The target is a DUF402 domain-containing protein from Tumebacillus, possibly just one domain of it. Its site consists of an exposed β-strand, neighboring strands and nearby loops, one basic and one acidic.

Target sequence: MKRKYADFRKSRRVLEKTFRVREVEADGFHGRVSILQMDRVDEPFVWKYDNGKPLTLMATGVQWMDHVPFQGHYVLNTVFDEQGEIVQWYIDIMKQHGVTEDGVPWYDDLYLDLVVLPTGEVYLLDEDELEDALKGGHISQADYDLAWRETRRLQEEIAAGRFPNPKWAEHRRFLLGTH

Starting minibinder: MDKNFKTLAEVFLHADEIKTKREGNLEKTVGSFSENEKIILYKKDDKLIGYEIIGFTDKDFIEFVKKILDEKIQ

This is the structural model for those sequences.
Amino acid sequence: MKRKYADFRKSRRVLEKTFRVREVEADGFHGRVSILQMDRVDEPFVWKYDNGKPLTLMATGVQWMDHVPFQGHYVLNTVFDEQGEIVQWYIDIMKQHGVTEDGVPWYDDLYLDLVVLPTGEVYLLDEDELEDALKGGHISQADYDLAWRETRRLQEEIAAGRFPNPKWAEHRRFLLGTH
Amino acid sequence: MDKNFKTLAEVFLHADEIKTKREGNLEKTVGSFSENEKIILYKKDDKLIGYEIIGFTDKDFIEFVKKILDEKIQ
């Protein structure tokens, strides 16, 4: 299990950033919503899924919005480019979550990830890492079963067009500051 | 500001924004709670080495934050 943070604090790629977090109850969501604004990135991070064009996921001006529900076992990350257009949705499957002493949400990653692109492609990632973690004794059978149960539930929601909820992209407005 | 905070996490969850700037192994984090109310954290190699508390007037709140941060300085 690997702990992740809503401000992406483990990365050395983001040199200047602005972070905001609010509790949000709206549009069927109840939890914490955060924006990580990447004010300066020296080396952009570009990723290409098998059949897709290159996607810039970290660069100066990019924003990451995290939806961390109080109930459930996922985190929805929405990547906005510098023009505010959605580049991808990335869904981490997680066991538990909390807040750091400096006010930043964290969650314990259960290895499985789903990716949804605005063009409609859906990817399931890192099945082998989950298998290796179970075999290596880093997670329990209950953790393994939880990861798959939440993943399959979300795959059904994605296939039905219910997840990601497009209204949740608009939650970004709660995080624009007071100026 | 809610005066019944029990943890530093509860305090920082009420910040309007948190700005972080990294230069080498040094990191400065500015938590802004209003136009004039800030808490600044200074880190070296991911360890807290100093802080500033700026613009707050509630003495009990200031002492609470100071006590916690003083205990964490490396």
């Amino acid at each position: 299990m690997k702990r992740k943070y809503a401000d992406f604090r483990k990365s050395r790629r983001v040199l200047e950033k602005t972070f905001r977090v609010r509790e949000v109850e709206a549009d069927g969501f109840h939890g914490r919503v955060s924006i990580l604004q990447m004010d300066r990135v020296d080396e952009p991070f570009v990723w290409k899924y098998d059949n897709g064009k290159p996607l810039t996921l970290m660069a100066t001006g990019v924003q990451w919005m995290d939806h961390v529900p109080f109930q459930g076992h996922y985190v929805l990350n929405t990547v906005f480019d510098e023009q505010g257009e959605i580049v991808q949705w990335y869904i981490d499957i997680m066991k538990q979550h909390g807040v750091t002493e400096d006010g930043v949400p964290w969650y314990d990653d259960l290895y499985l990830d789903l990716v949804v692109l605005p063009t409609g492609e859906v990817y399931l990632l890192d099945e082998d890492e989950l298998e290796d973690a179970l075999k290596g004794g880093h997670i329990s059978q209950a953790d393994y079963d939880l990861a798959w149960r939440e993943t399959r539930r979300l795959q059904e929601e994605i296939a039905a067009g219910r997840f990601p909820n497009p209204k949740w992209a608009e939650h970004r407005r709660f995080l624009l500051g007071t100026h | 500001m809610d005066k019944n905070f029990k943890t530093l996490a509860e305090v920082f969850l009420h910040a309007d924004e948190i700005k972080t700037k990294r230069e080498g192994n040094l990191e400065k984090t500015v938590g802004s709670f209003s136009e004039n109310e800030k808490i600044i954290l200074y880190k070296k190699d991911d360890k807290l080495i100093g802080y500033e508390i700026i613009g707050f007037t509630d003495k009990d709140f200031i002492e609470f934050v100071k006590k916690i941060l003083d205990e964490k300085i490396q």

The binder's first strand pairs with target L15 to F19, while its first helix rests against target V99 to G103. None of these binders has been made or tested, so all structures and binding effects are predictions. Each round makes replacements in the parent sequence, the best binder so far.

## Round 1

Binder F12, in the first helix, packs on target D102, and the backbone of loop residue A15 hydrogen-bonds to target R22. Is F12G/A15P predicted to bind better or worse than the parent sequence?

Result: Much worse. No reliable bound pose emerges. Glycine removes the packing ring and proline restricts the backbone, so either could be responsible.

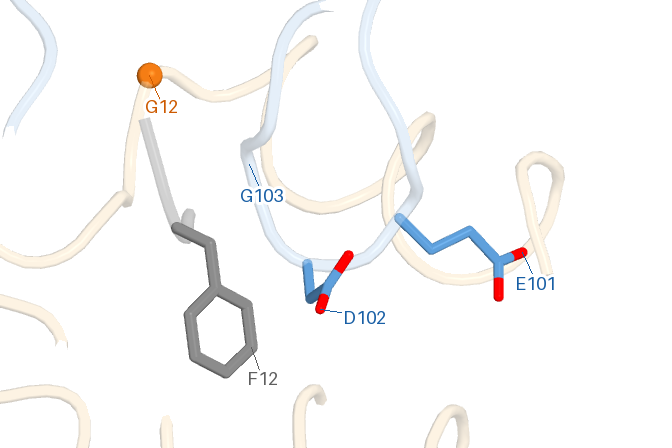
F12G overlaid on the parent's pose near target E101, D102 and G103, with the old side chain gray, the new one orange and target residues blue. In every panel, a dashed line is a polar contact in that particular model; the text goes by what most predictions agree on, which may be fewer bonds.

## Round 2

In the first strand, binder K19 packs on and hydrogen-bonds to target T18. Binder R22 lies against target R12 and hydrogen-bonds to the backbones of S11 and L15. Evaluate K19W/R22E: better predicted binder, worse, or equivalent?

Result: A far worse binder. Its placement is uncertain. Glutamate might seem to suit target R12, but it cannot donate arginine's side-chain hydrogen bonds. The bulky tryptophan may also contribute.

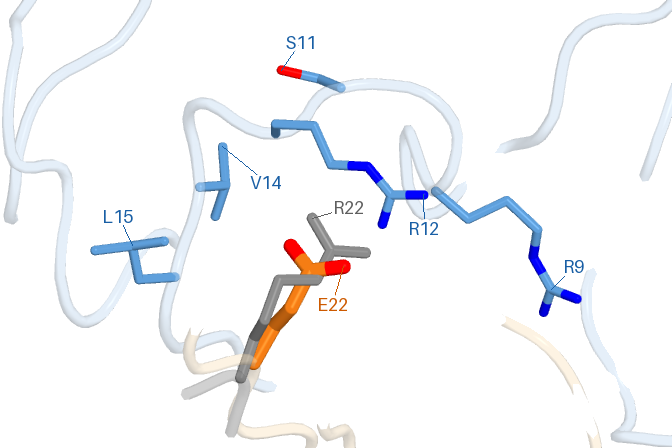
R22E overlaid on the parent's pose beside target S11, R12 and L15.

## Round 3

Binder A9, in the first helix, packs on target E101 and shares a backbone hydrogen bond with it; binder R22 reaches the basic loop. Where does A9D/R22Y stand in predicted binding?

Result: Far behind the parent sequence. No dependable complex is modelled. Aspartate brings negative charge to an acidic loop, and tyrosine probably cannot mimic arginine's bonding, but their effects are inseparable here.

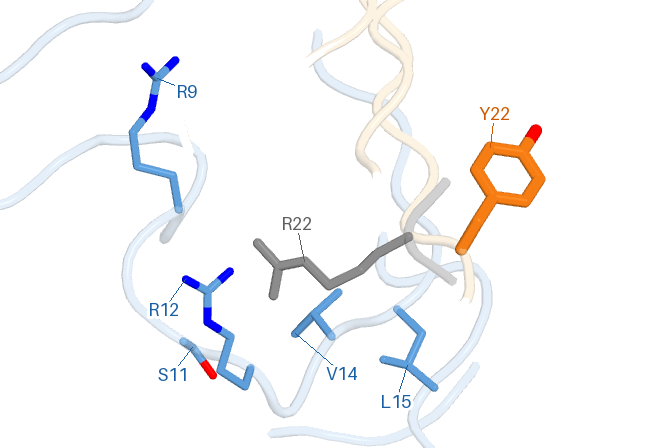
R22Y overlaid on the parent's pose beside target S11, R12 and L15.

## Round 4

Neither binder E23, in the first strand, nor loop residue D58 keeps steady contact with the target. Does E23D/D58Q leave predicted binding better or worse?

Result: Better. The new residues also stay off the interface, so contacts do not explain the gain. Both replacements join the parent sequence.

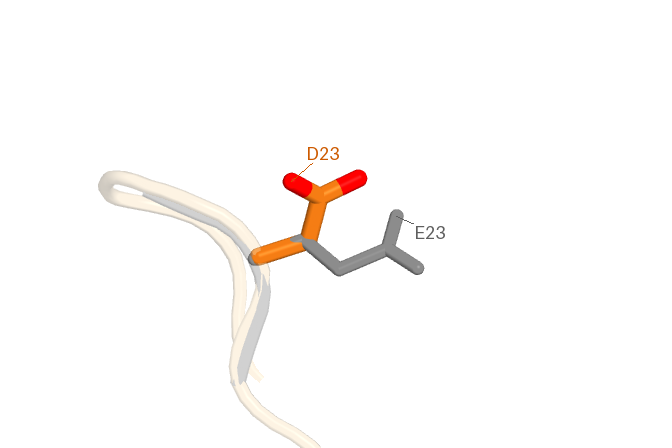
E23D, with no target residue close enough to draw.

## Round 5

Binder K21, in the first strand, packs on target E16, and K72, in the second helix, packs on and forms a salt bridge with target E101. Is K21R/K72E expected to be a better, worse or equivalent binder?

Result: A worse binder. Binder R21 gains a salt bridge with target E16 but approaches the positive R40. Binder E72 turns attraction to target E101 into likely repulsion, a plausible cause that the pair does not isolate.

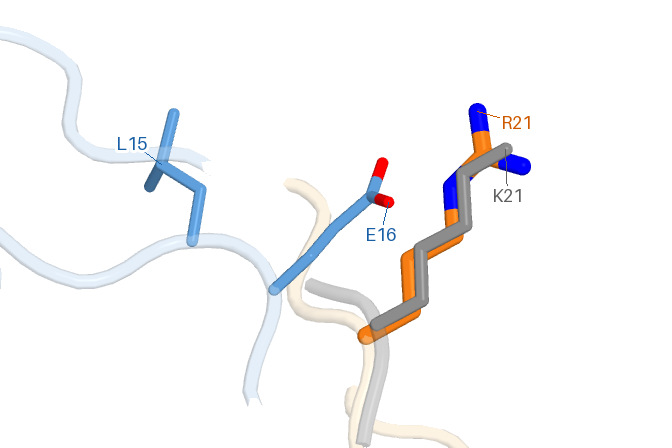
K21R beside target L15 and E16.

## Round 6

Binder K19 bonds to target T18, while binder T20 packs on target K17 and pairs with its backbone. Where do the predictions place K19R/T20I relative to the parent sequence?

Result: Far behind. The variant finds no convincing pose. Arginine keeps the charge and isoleucine keeps the β-branching, so the paired strand may depend on finer details, such as size or threonine's hydroxyl.

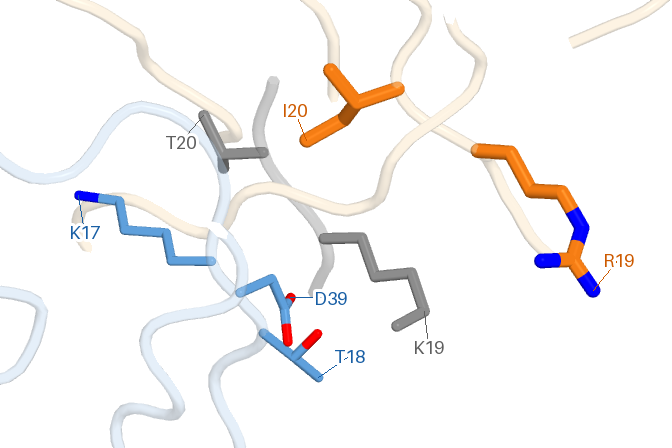
K19R/T20I overlaid on the parent's pose near target K17, T18 and D39.

## Round 7

Binder D16, opening the first strand, has a backbone hydrogen bond to target R22 and also packs on and bonds to H179. Binder K21 rests on target E16. Is modelled binding better or worse with D16E/K21E?

Result: Worse. Binder E16 loses those contacts and only grazes target R20. Binder E21 still packs on target E16, now with a matching charge. Both lost bonding and repulsion could matter.

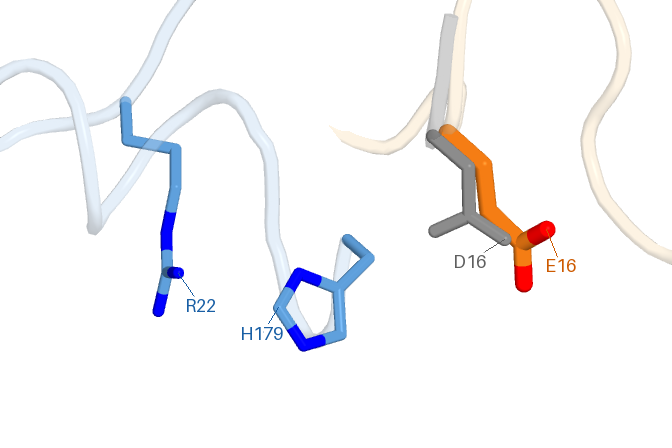
D16E near target R22 and H179.

## Round 8

Binder F12 lies on target D102, and binder D16 meets target R22 and H179. Evaluate F12M/D16H: better, worse or equivalent in predicted binding?

Result: Much worse. No binding mode can be trusted. The variant gives up both a rigid ring and an acidic group near an arginine, and either loss might unsettle it.

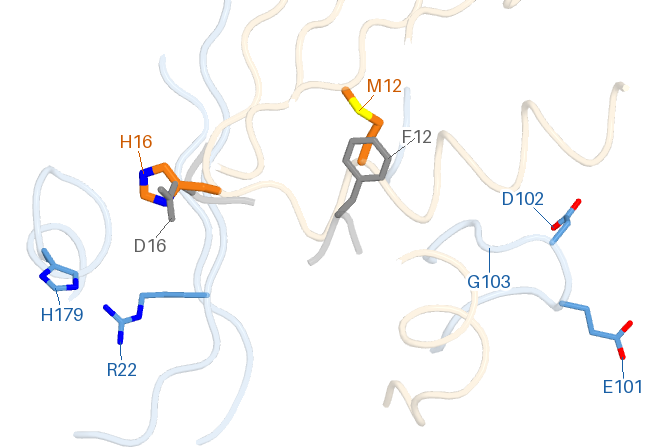
F12M/D16H with target R22, D102 and H179.

## Round 9

Binder T29, in the second strand, has no lasting target contact. Where does T29S stand against the parent sequence in computed binding?

Result: Far behind. The model cannot place it with confidence. Serine lacks only a methyl group, and no direct contact accounts for so large a drop.

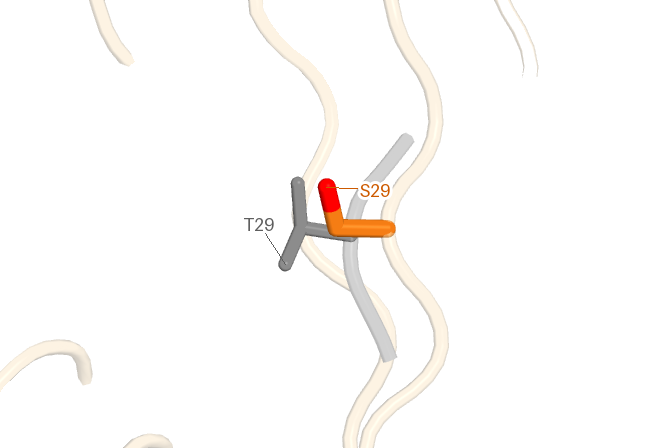
T29S, with no target residue within drawing range.

## Round 10

Binder T20 sits against target K17, backbone bonded to backbone. Does T20W make predicted binding better or worse?

Result: Much worse. This replacement alone leaves no credible pose. Together with the isoleucine variant, it suggests that the position suits a small polar side chain over a larger hydrophobic one.

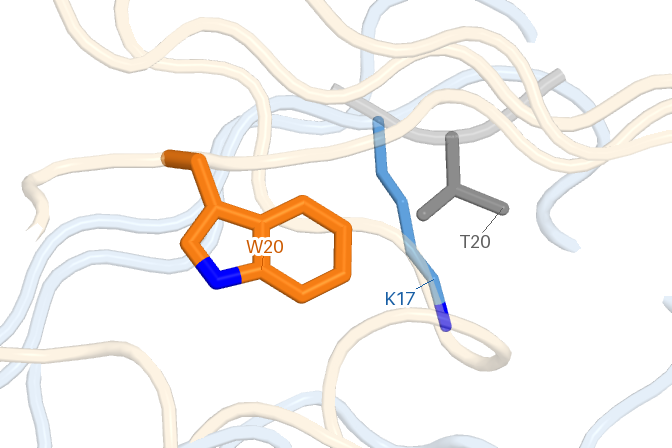
T20W overlaid on the parent's pose beside target K17.

## Round 11

Binder F12 packs on target D102. Is F12M by itself a better, worse or equivalent predicted binder?

Result: A far worse binder. Methionine still packs on target D102, and binder D16 even gains a salt bridge with target R22. The contacts do not explain the loss; perhaps a flat, rigid ring supports this helix better than a flexible chain.

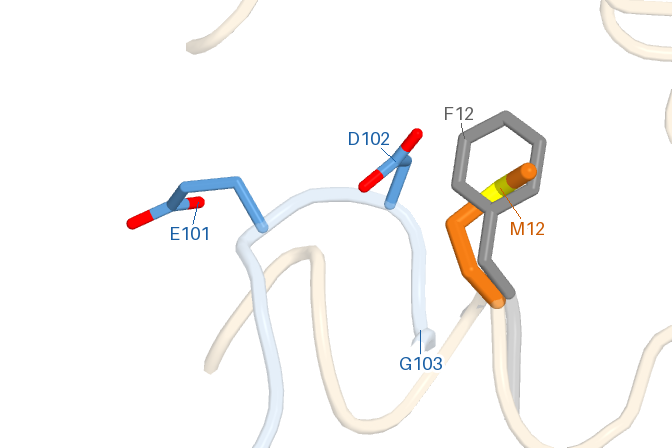
F12M beside target E101, D102 and G103.

## Round 12

Binder L13, in the first helix, packs on target R32, V99 and G103. Where does L13Y fall in expected binding?

Result: Far behind the parent sequence. Tyrosine only brushes target E23, R32 and G103, and binder A15 loses its backbone bond to target R22. The larger, polar-tipped ring probably fits poorly where leucine nestles.

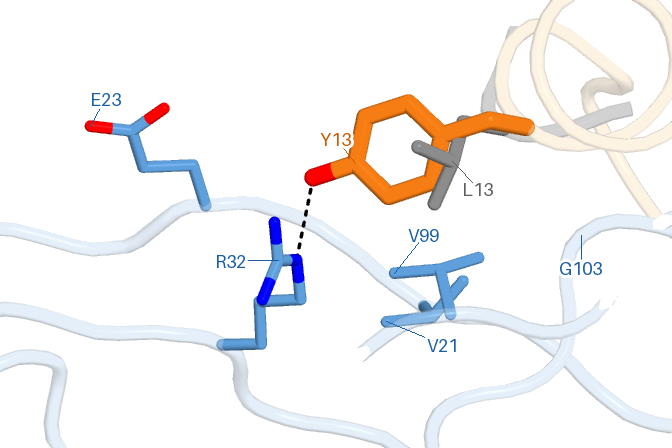
L13Y among target E23, R32, V99 and G103.

## Round 13

Binder D2, in the opening loop, and H14, in the first helix, make no steady target contacts. Is D2S/H14Q predicted to bind better or worse?

Result: Better. Neither new residue engages the target. Binder D16 gains a salt bridge with target R22, but that also occurs in round 11, so it is an incomplete explanation at best. Both replacements are carried forward.

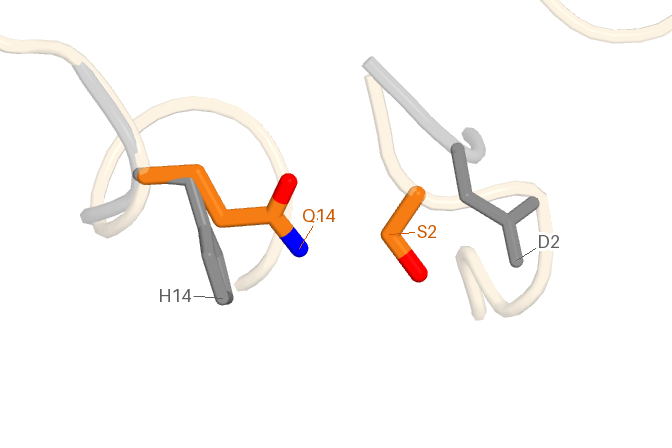
D2S/H14Q, with no target residue near enough to show.

## Round 14

Binder F12 rests on target D102, while I54, in the fourth strand, has no regular target contact. Evaluate F12M/I54K: better predicted binder, worse, or equivalent?

Result: A much worse binder. Methionine keeps touching target D102, and lysine stays off the interface. F12M is already costly alone, so the effect of I54K remains unknown.

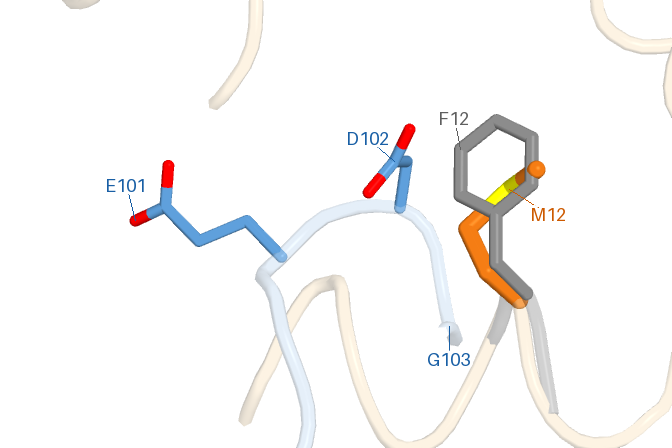
F12M near target E101, D102 and G103.

## Round 15

Binder A9 packs on target E101, with a hydrogen bond between their backbones. Where does A9D alone stand in modelled binding?

Result: Far behind the parent sequence. Aspartate keeps those contacts, adds packing on target V99 and T100, and makes a further bond to the E101 backbone. The cost of pressing a carboxylate against an acidic loop likely outweighs the extra contact.

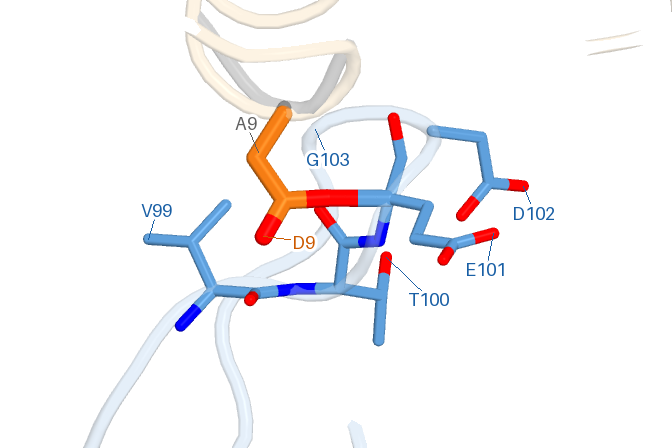
A9D against target V99, T100, E101 and D102.

## Round 16

Binder T29 still has no steady target contact in the second strand. With D2S/H14Q now in the parent sequence, does T29S leave predicted binding better or worse?

Result: Better. Serine stays off the interface, and binder I18 stops packing on target F19, neither of which explains the gain. The contrast with round 9 may reflect the changed background or variability in the predictions. T29S is kept.

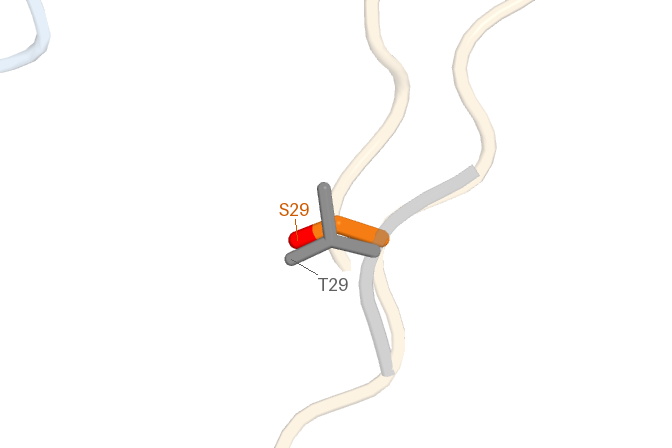
T29S, with no target residue close enough to appear.

## Round 17

Binder L8, in the first helix, packs on target E101. Binder R22 lies against target R12 and hydrogen-bonds to the backbones of R9, S11, V14 and L15. Is L8E/R22G a better, worse or equivalent predicted binder?

Result: A far worse binder. No reliable pose remains. Glutamate puts like charge near target E101, and glycine removes the side chain that grips the basic loop. Either could explain the drop.

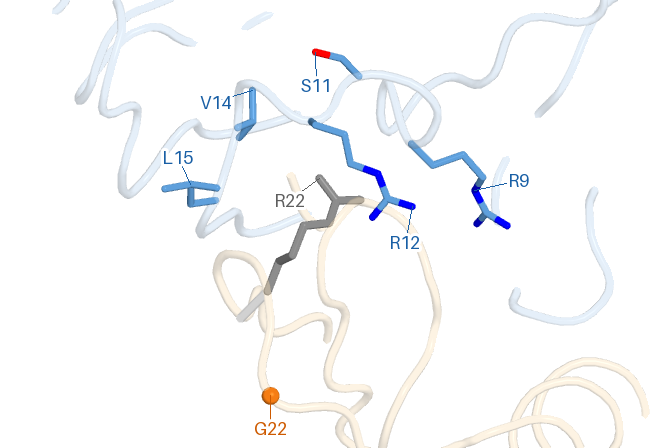
R22G overlaid on the parent's pose beside target R9, S11, R12, V14 and L15.

## What this target wants

The best design comes from round 16 and carries D2S/H14Q/E23D/T29S/D58Q. It is predicted to bind far better than the start, with a confidently modelled interface.

Final binder: MSKNFKTLAEVFLQADEIKTKRDGNLEKSVGSFSENEKIILYKKDDKLIGYEIIGFTQKDFIEFVKKILDEKIQ

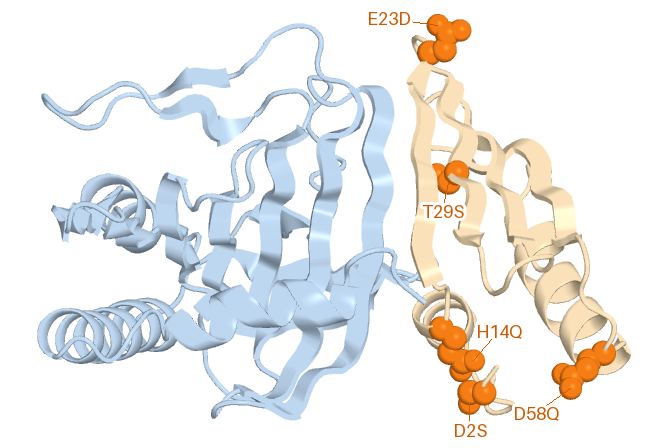
The final complex, with the target pale blue, the binder pale orange and side chains that differ from the start as orange spheres.

All retained replacements lie off the interface, and the predictions favor preserving the original contact residues. In the binder's first helix, that means small, uncharged A9 against target E101, aromatic F12 on D102, and aliphatic L13 on R32, V99 and G103, with L8 also packing on E101.

Along the paired strand, the predictions favor a small polar T20 opposite target K17. The backbone of binder I18 pairs with target F19, and binder K19 bonds to T18. Binder R22 donates hydrogen bonds to the basic loop's backbone despite nearby positive charge. The case for binder L8, K19 and R22 rests only on paired replacements.

Complementary charges surround this core: binder E17 meets target R20, binder D46 meets target R12, and binder K43 and K72 meet target D102 and E101, respectively. The predictions argue against acidic side chains facing target E16 or the acidic loop, bulk at binder positions 13 and 20, and loss of the ring at position 12, even when a replacement keeps or adds contacts.